Researcher: The target is an ArsR family transcriptional regulator from Campylobacteraceae: MVLNLTNSLQIYKKLLGEKKVEIIEFLATSPDKYGFINLTIDEICKATNSSKPTVIDTLALLRKKGVMKRIKNGVYKLTL

The starting nanobody, numbered sequentially along its chain, is: QVQLQESGGGLVQPGGSLTLSCAASGYTPGLKITGWFRQAPGKENEGVAAILMILGIPTYADSVKGRFTISRDNAKDTVYLRMNSLKPEDTAIYYCASLISNPRLGTETIYWGQGTQVTVSS

Co-folded model of the target and the binder:
Amino acid sequence: MVLNLTNSLQIYKKLLGEKKVEIIEFLATSPDKYGFINLTIDEICKATNSSKPTVIDTLALLRKKGVMKRIKNGVYKLTL
Amino acid sequence: QVQLQESGGGLVQPGGSLTLSCAASGYTPGLKITGWFRQAPGKENEGVAAILMILGIPTYADSVKGRFTISRDNAKDTVYLRMNSLKPEDTAIYYCASLISNPRLGTETIYWGQGTQVTVSS
Repeated sequence: MVLNLTNSLQIYKKLLGEKKVEIIEFLATSPDKYGFINLTIDEICKATNSSKPTVIDTLALLRKKGVMKRIKNGVYKLTL
Repeated sequence: QVQLQESGGGLVQPGGSLTLSCAASGYTPGLKITGWFRQAPGKENEGVAAILMILGIPTYADSVKGRFTISRDNAKDTVYLRMNSLKPEDTAIYYCASLISNPRLGTETIYWGQGTQVTVSS
């Protein structure tokens, strides 16, 4: 395997699934100045052109890994 | 604007160990992948290991699997490369680099550190 920086994103897309990585990319740019992500699942689906199950699974993965908390529906916080 | 600073390089005997650190300062929003790359005299730059920062998922070049471990500390914005069972062929300048992908801007930005020398010799 040839690892270089320009192909590293594609490697993670193959490992995790292309849509999961795209959703995570979008969420990483989404916090407001207080660190809150104010987006409903439907808004995330629309912004990333992703299915609802895929968005839900991605949010669950981030929460399971301890890098995101759900405050309530449509409000998340990165816990770094 | 992100600056990367490597540290931890040096001279070590074959079979020895070193840990490299890459400390980031500054901020750019996006998905961040940080990796280690090395260049030996007369050879092309080669990727060694990378880590997807948000999830801590590592990848490795085949030549270092089982000997090197990449890890990160998101609170300190720092990445580590623990190098065990070092061989003379690991001798190189080791560079830290970060790719930051921002889909809102449609950009992929790459930042490089200055490099740190690792020499494995008797």

Modeller: All structures and binding changes here come from computation, not measurement.

Researcher: Is the effect of L52E+I110V on affinity positive, negative, or null?

Modeller: Negative, by prediction. In the binder's CDR2, E52 hydrogen-bonds to target Y12 through its side chain where leucine uses its backbone, and binder A50 loses its bond to that tyrosine. In CDR3, the shorter V110 hardly reaches target L5. A charge beside the aromatic ring may be unwelcome, but either substitution could be responsible.

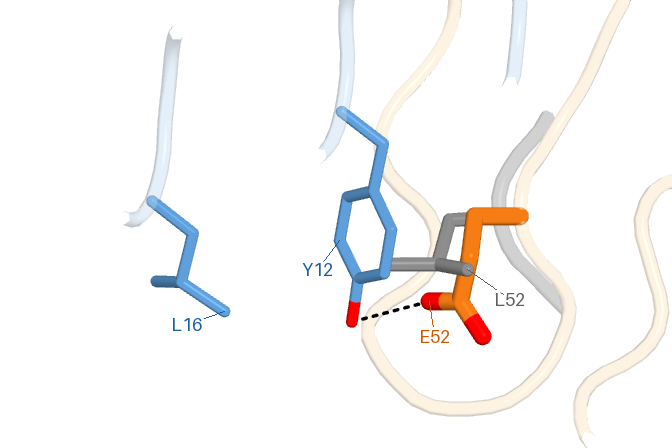
L52E near target Y12 and L16, with the old side chain gray, the new one orange and target residues blue. The close-ups each come from a single predicted structure, whose polar contacts are dashed; the discussion ignores those that don't recur across predictions.

Researcher: True or false: L31F+P103L would cost the binder some of its binding.

Modeller: True, the predicted loss is large. In CDR1, F31 adds target L9 and V21 to leucine's contacts with I24 and E25. In CDR3, L103 reaches target F26 as well as E25. However, neighbouring binder R104 loses its F26 contact and a hydrogen bond to T29. Perhaps proline's rigidity helps position that loop.

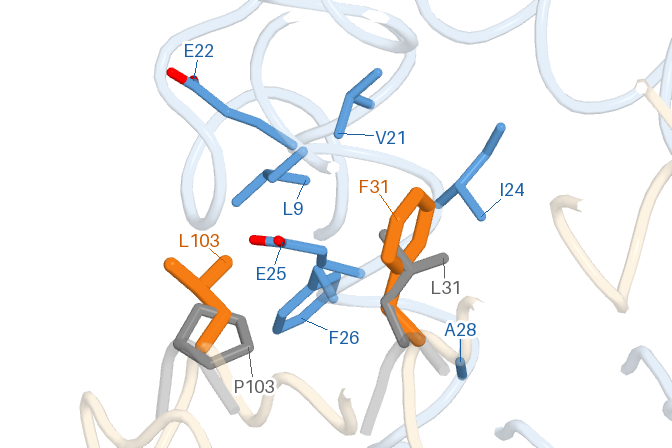
L31F+P103L with target L9, V21, I24, E25 and F26.

Researcher: What is the expected binding outcome of G30S+T59S?

Modeller: Probably greatly diminished binding. In the incumbent, still the starting design, CDR1's G30 skims target A28 and T29, and CDR2's T59 rests against target Y12. Serine restricts the backbone at 30 and removes a methyl group at 59. The variant has no reliable placement, so its contacts are unknown.

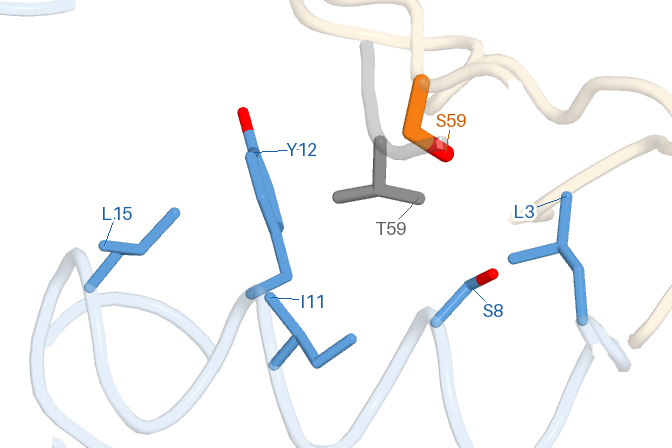
T59S with target L3, I11 and Y12.

Researcher: Is it true that G30Q+S98L would leave binding unaffected?

Modeller: No, predicted binding drops sharply. Both substitutions enlarge small residues that only graze the target: G30 at A28 and T29, and CDR3's S98 at L5. Crowding is possible, but the complex is too uncertain to show it.

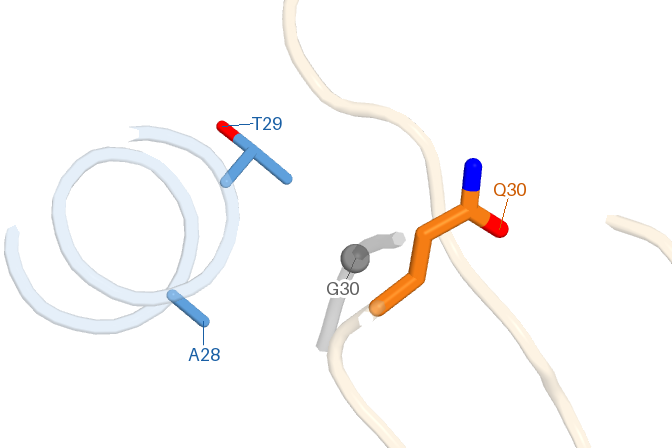
G30Q beside target A28 and T29.

Researcher: Which way does L99W+R104Y move affinity, if at all?

Modeller: Far down, in the prediction, and no dependable arrangement emerges. In the incumbent's CDR3, L99 meets target L5, while R104 lies against target F26 and T29 and hydrogen-bonds to T29 and S30. Tryptophan may be too bulky, and tyrosine lacks arginine's flexibility and charge.

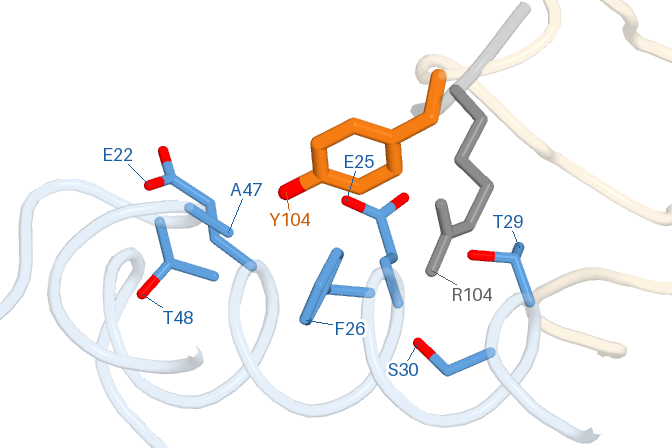
R104Y with target E25, F26, T29 and S30.

Researcher: True or false: L52Y+R104Y would weaken binding.

Modeller: True, it is predicted to be far weaker, again without a trustworthy placement. Binder L52 normally nestles against target Y12, where another ring may not fit. Suspicion falls on R104Y, which both this pair and the previous one share, but it never appears alone.

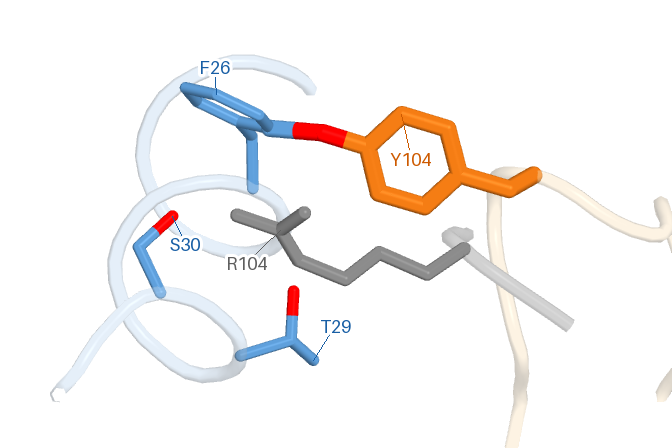
R104Y beside target F26, T29 and S30.

Researcher: What should we expect from L31P+T59R?

Modeller: Probably much poorer binding, with the binder's position unresolved. Proline constrains CDR1 where leucine meets target I24 and E25. Arginine brings a long, charged side chain to the site beside target Y12, whose surroundings are largely nonpolar. Either could be disruptive.

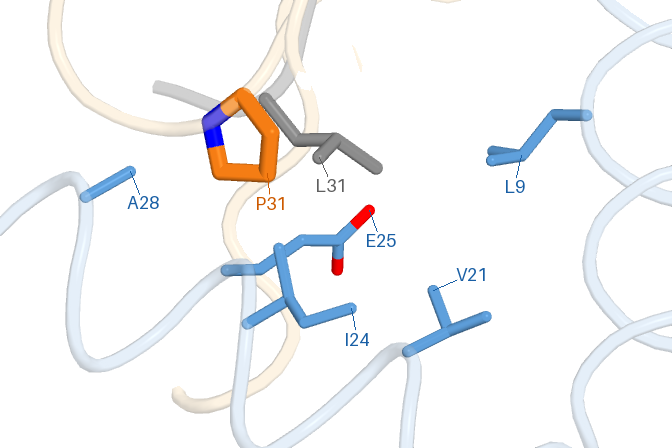
L31P near target I24 and E25.

Researcher: Would I51V+T59I leave binding as it is?

Modeller: No, predicted binding rises, and this becomes the incumbent. Both sit in CDR2. Position 51 only brushes target Y12 before and after, whereas I59 keeps threonine's Y12 contact and adds target L3 and I11. Isoleucine branches like threonine but is longer and wholly nonpolar, which plausibly suits this hydrophobic patch, although the substitutions aren't separated.

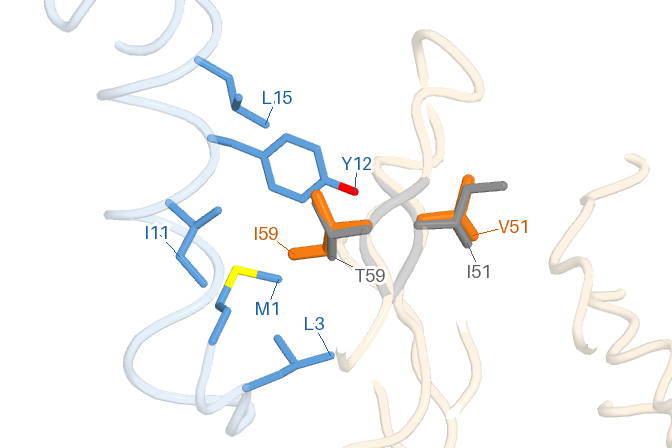
I51V+T59I with target L3, I11, Y12 and L15.

Researcher: Is the effect of G30Y+S101H positive, negative, or null?

Modeller: Strongly negative, as modelled. Y30 finds no consistent partner. CDR3's H101 keeps serine's hydrogen bond to target E25 and adds contact with L9, but the binder shifts. Its framework loses F37's contact with target N4 and G47's backbone pairing with target L3. The larger side chains may push it out of place.

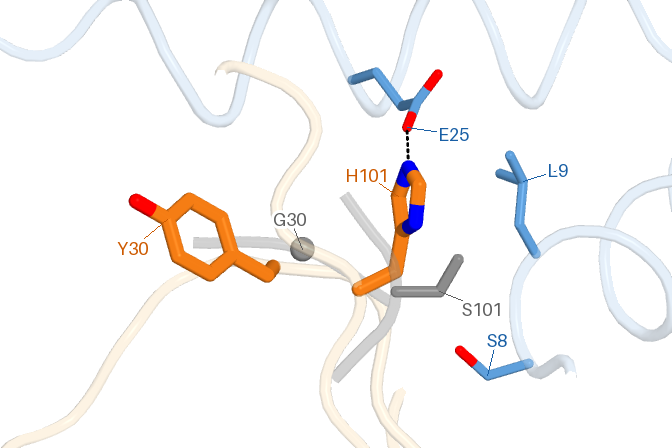
G30Y+S101H near target S8, L9 and E25, with the old binder laid onto the new pose.

Researcher: True or false: I57F+L99G would cost some binding.

Modeller: True, and the computed cost is heavy. CDR2's F57 preserves isoleucine's contacts with target Y12 and L16 and adds L15. G99, with no side chain, all but lets go of target L5. Uncovering that leucine and loosening CDR3 could explain the loss, though F57 may contribute.

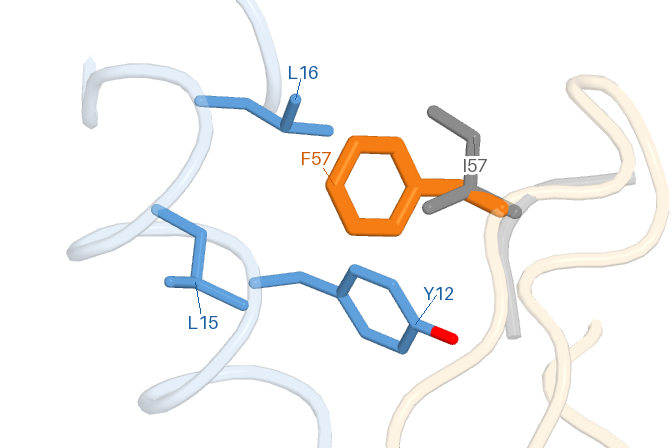
I57F with target Y12, L15 and L16.

Researcher: What is the likely outcome of L52P+I59T?

Modeller: Probably diminished binding. P52 still touches target Y12, but proline has no backbone NH, and the hydrogen bond disappears, as does binder A50's. T59 gives up isoleucine's close fit with target L3, I11 and Y12, only skimming L3 and S8. Binder I54 gains a bond to Y12, apparently too little compensation.

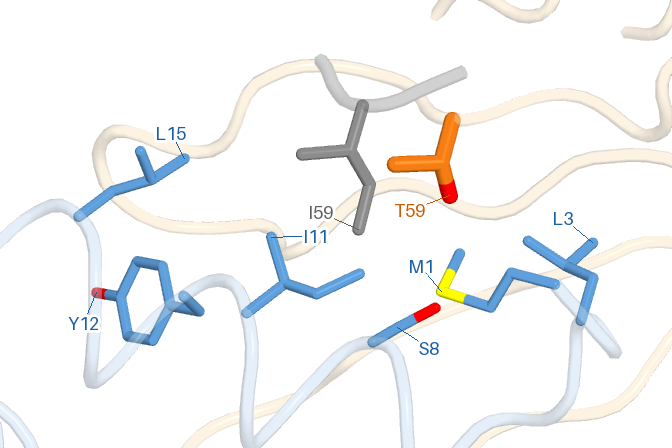
I59T with target L3, S8, I11 and Y12.

Researcher: Is it true that I33V+I54A would make no difference?

Modeller: No, binding is expected to drop. CDR1's V33 keeps target Y12 but loses S8 and L9. CDR2's A54 scarcely reaches target I24, L62 and V67, which isoleucine fits against. Both trims probably leave nonpolar surface poorly covered.

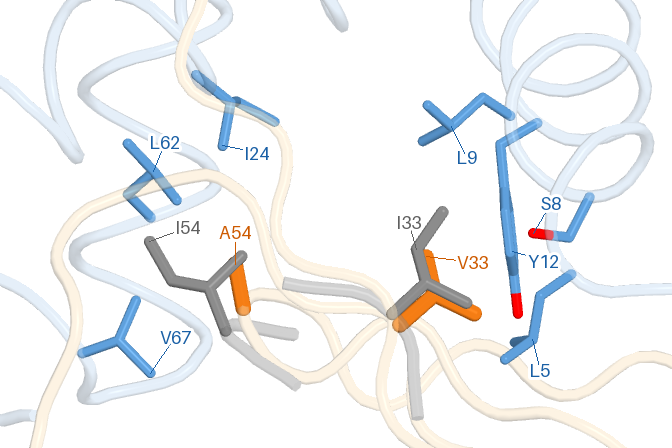
I33V+I54A with target S8, L9, Y12, I24, L62 and V67.

Researcher: Does R104K+I110N raise affinity, lower it, or neither?

Modeller: It raises predicted affinity, and both substitutions join the incumbent. K104 keeps the positive charge, the contacts with target F26 and T29, and the hydrogen bonds to T29's backbone and S30, losing the bond to T29's side chain. N110, though polar, still meets target L5. Binder A97 and W112 now also close on L5, and A50 on target L3. That snugger seating may explain the gain, but neither substitution can take sole credit.

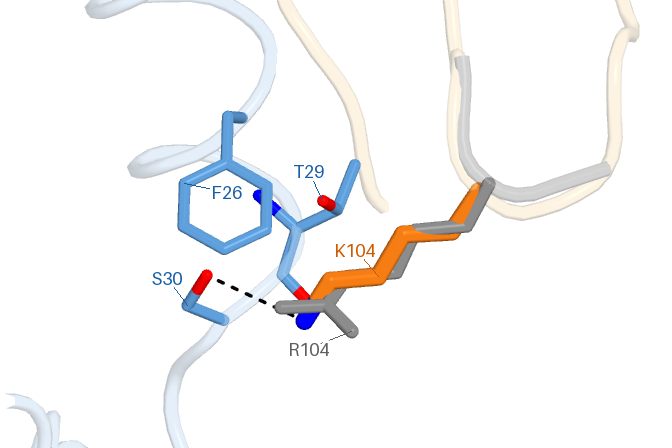
R104K beside target F26, T29 and S30.

Researcher: True or false: L31I+V51L would sacrifice binding.

Modeller: True, the predicted drop is steep. I31 adds target L9 and I24 to the E25 contact that leucine makes in the incumbent, and position 51 stays on the fringe of target Y12. These contacts don't account for the result.

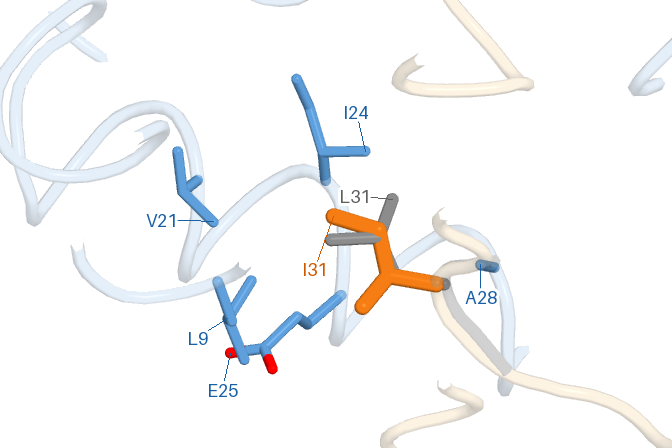
L31I with target L9, I24 and E25.

Researcher: What outcome is expected for L55S+E108D?

Modeller: Probably far weaker binding, with no credible bound arrangement. CDR2's L55 lies against target L61 and K65, and a small, polar serine would presumably forfeit that packing. E108D shortens a CDR3 side chain that only grazes target L9, so its part is unclear.

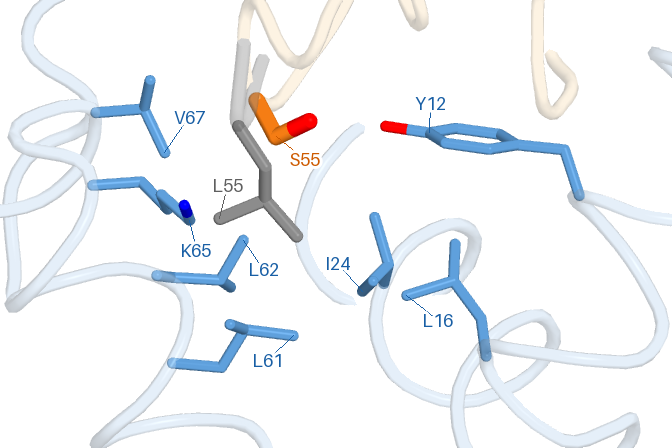
L55S near target L61, L62 and K65.

Researcher: Would binding be unaffected by I59F+L99V?

Modeller: No, it falls a long way in the prediction, and the placement becomes uncertain. Phenylalanine may overfill isoleucine's niche among target L3, I11 and Y12, while valine may fall short of target L5. Staying hydrophobic is evidently not enough.

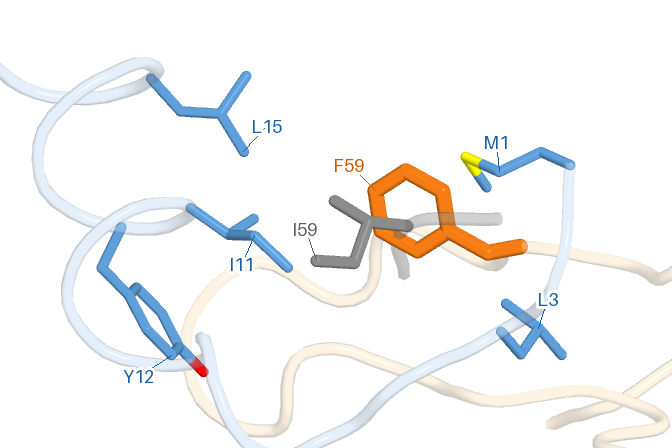
I59F with target L3, I11 and Y12.

Researcher: Which design comes out best overall?

Modeller: The one carrying I51V+T59I+R104K+I110N, with a confidently modelled interface and far better predicted binding than the start: QVQLQESGGGLVQPGGSLTLSCAASGYTPGLKITGWFRQAPGKENEGVAAVLMILGIPIYADSVKGRFTISRDNAKDTVYLRMNSLKPEDTAIYYCASLISNPKLGTETNYWGQGTQVTVSS

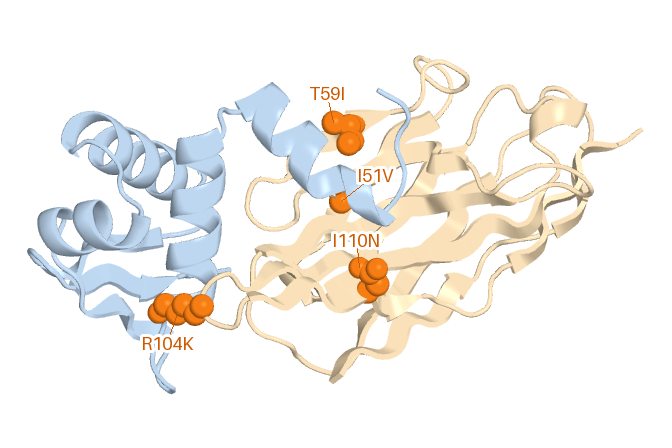
The final complex, with the target pale blue, the binder pale orange and side chains that differ from the start as orange spheres.

Researcher: What does this target want from a binder?

Modeller: The predictions favor medium-sized aliphatic side chains around target Y12: binder I33, L52, I57 and I59, with backbone hydrogen bonds from 50, 52 and 57. I59 also covers target L3 and I11, while binder I54 and L55 cover the patch formed by target I24, L61, L62, K65 and V67. Target L5 sits among binder F37, A97, L99, N110 and W112, and binder G47 pairs with target L3's backbone.

At the more polar edge, they favor a small hydrogen-bonding S101 against target E25, with L31 and P103 alongside, and a flexible, positively charged side chain at 104 reaching target F26, T29 and S30.

Since every substitution comes paired, the cautions are tentative. The predictions disfavor replacing binder G30, L31, L52 or L99, trimming 33, 54 or 55, and putting aromatic rings at 59 or 104. Extra contacts alone are a poor guide, as several variants gain them and still lose predicted binding.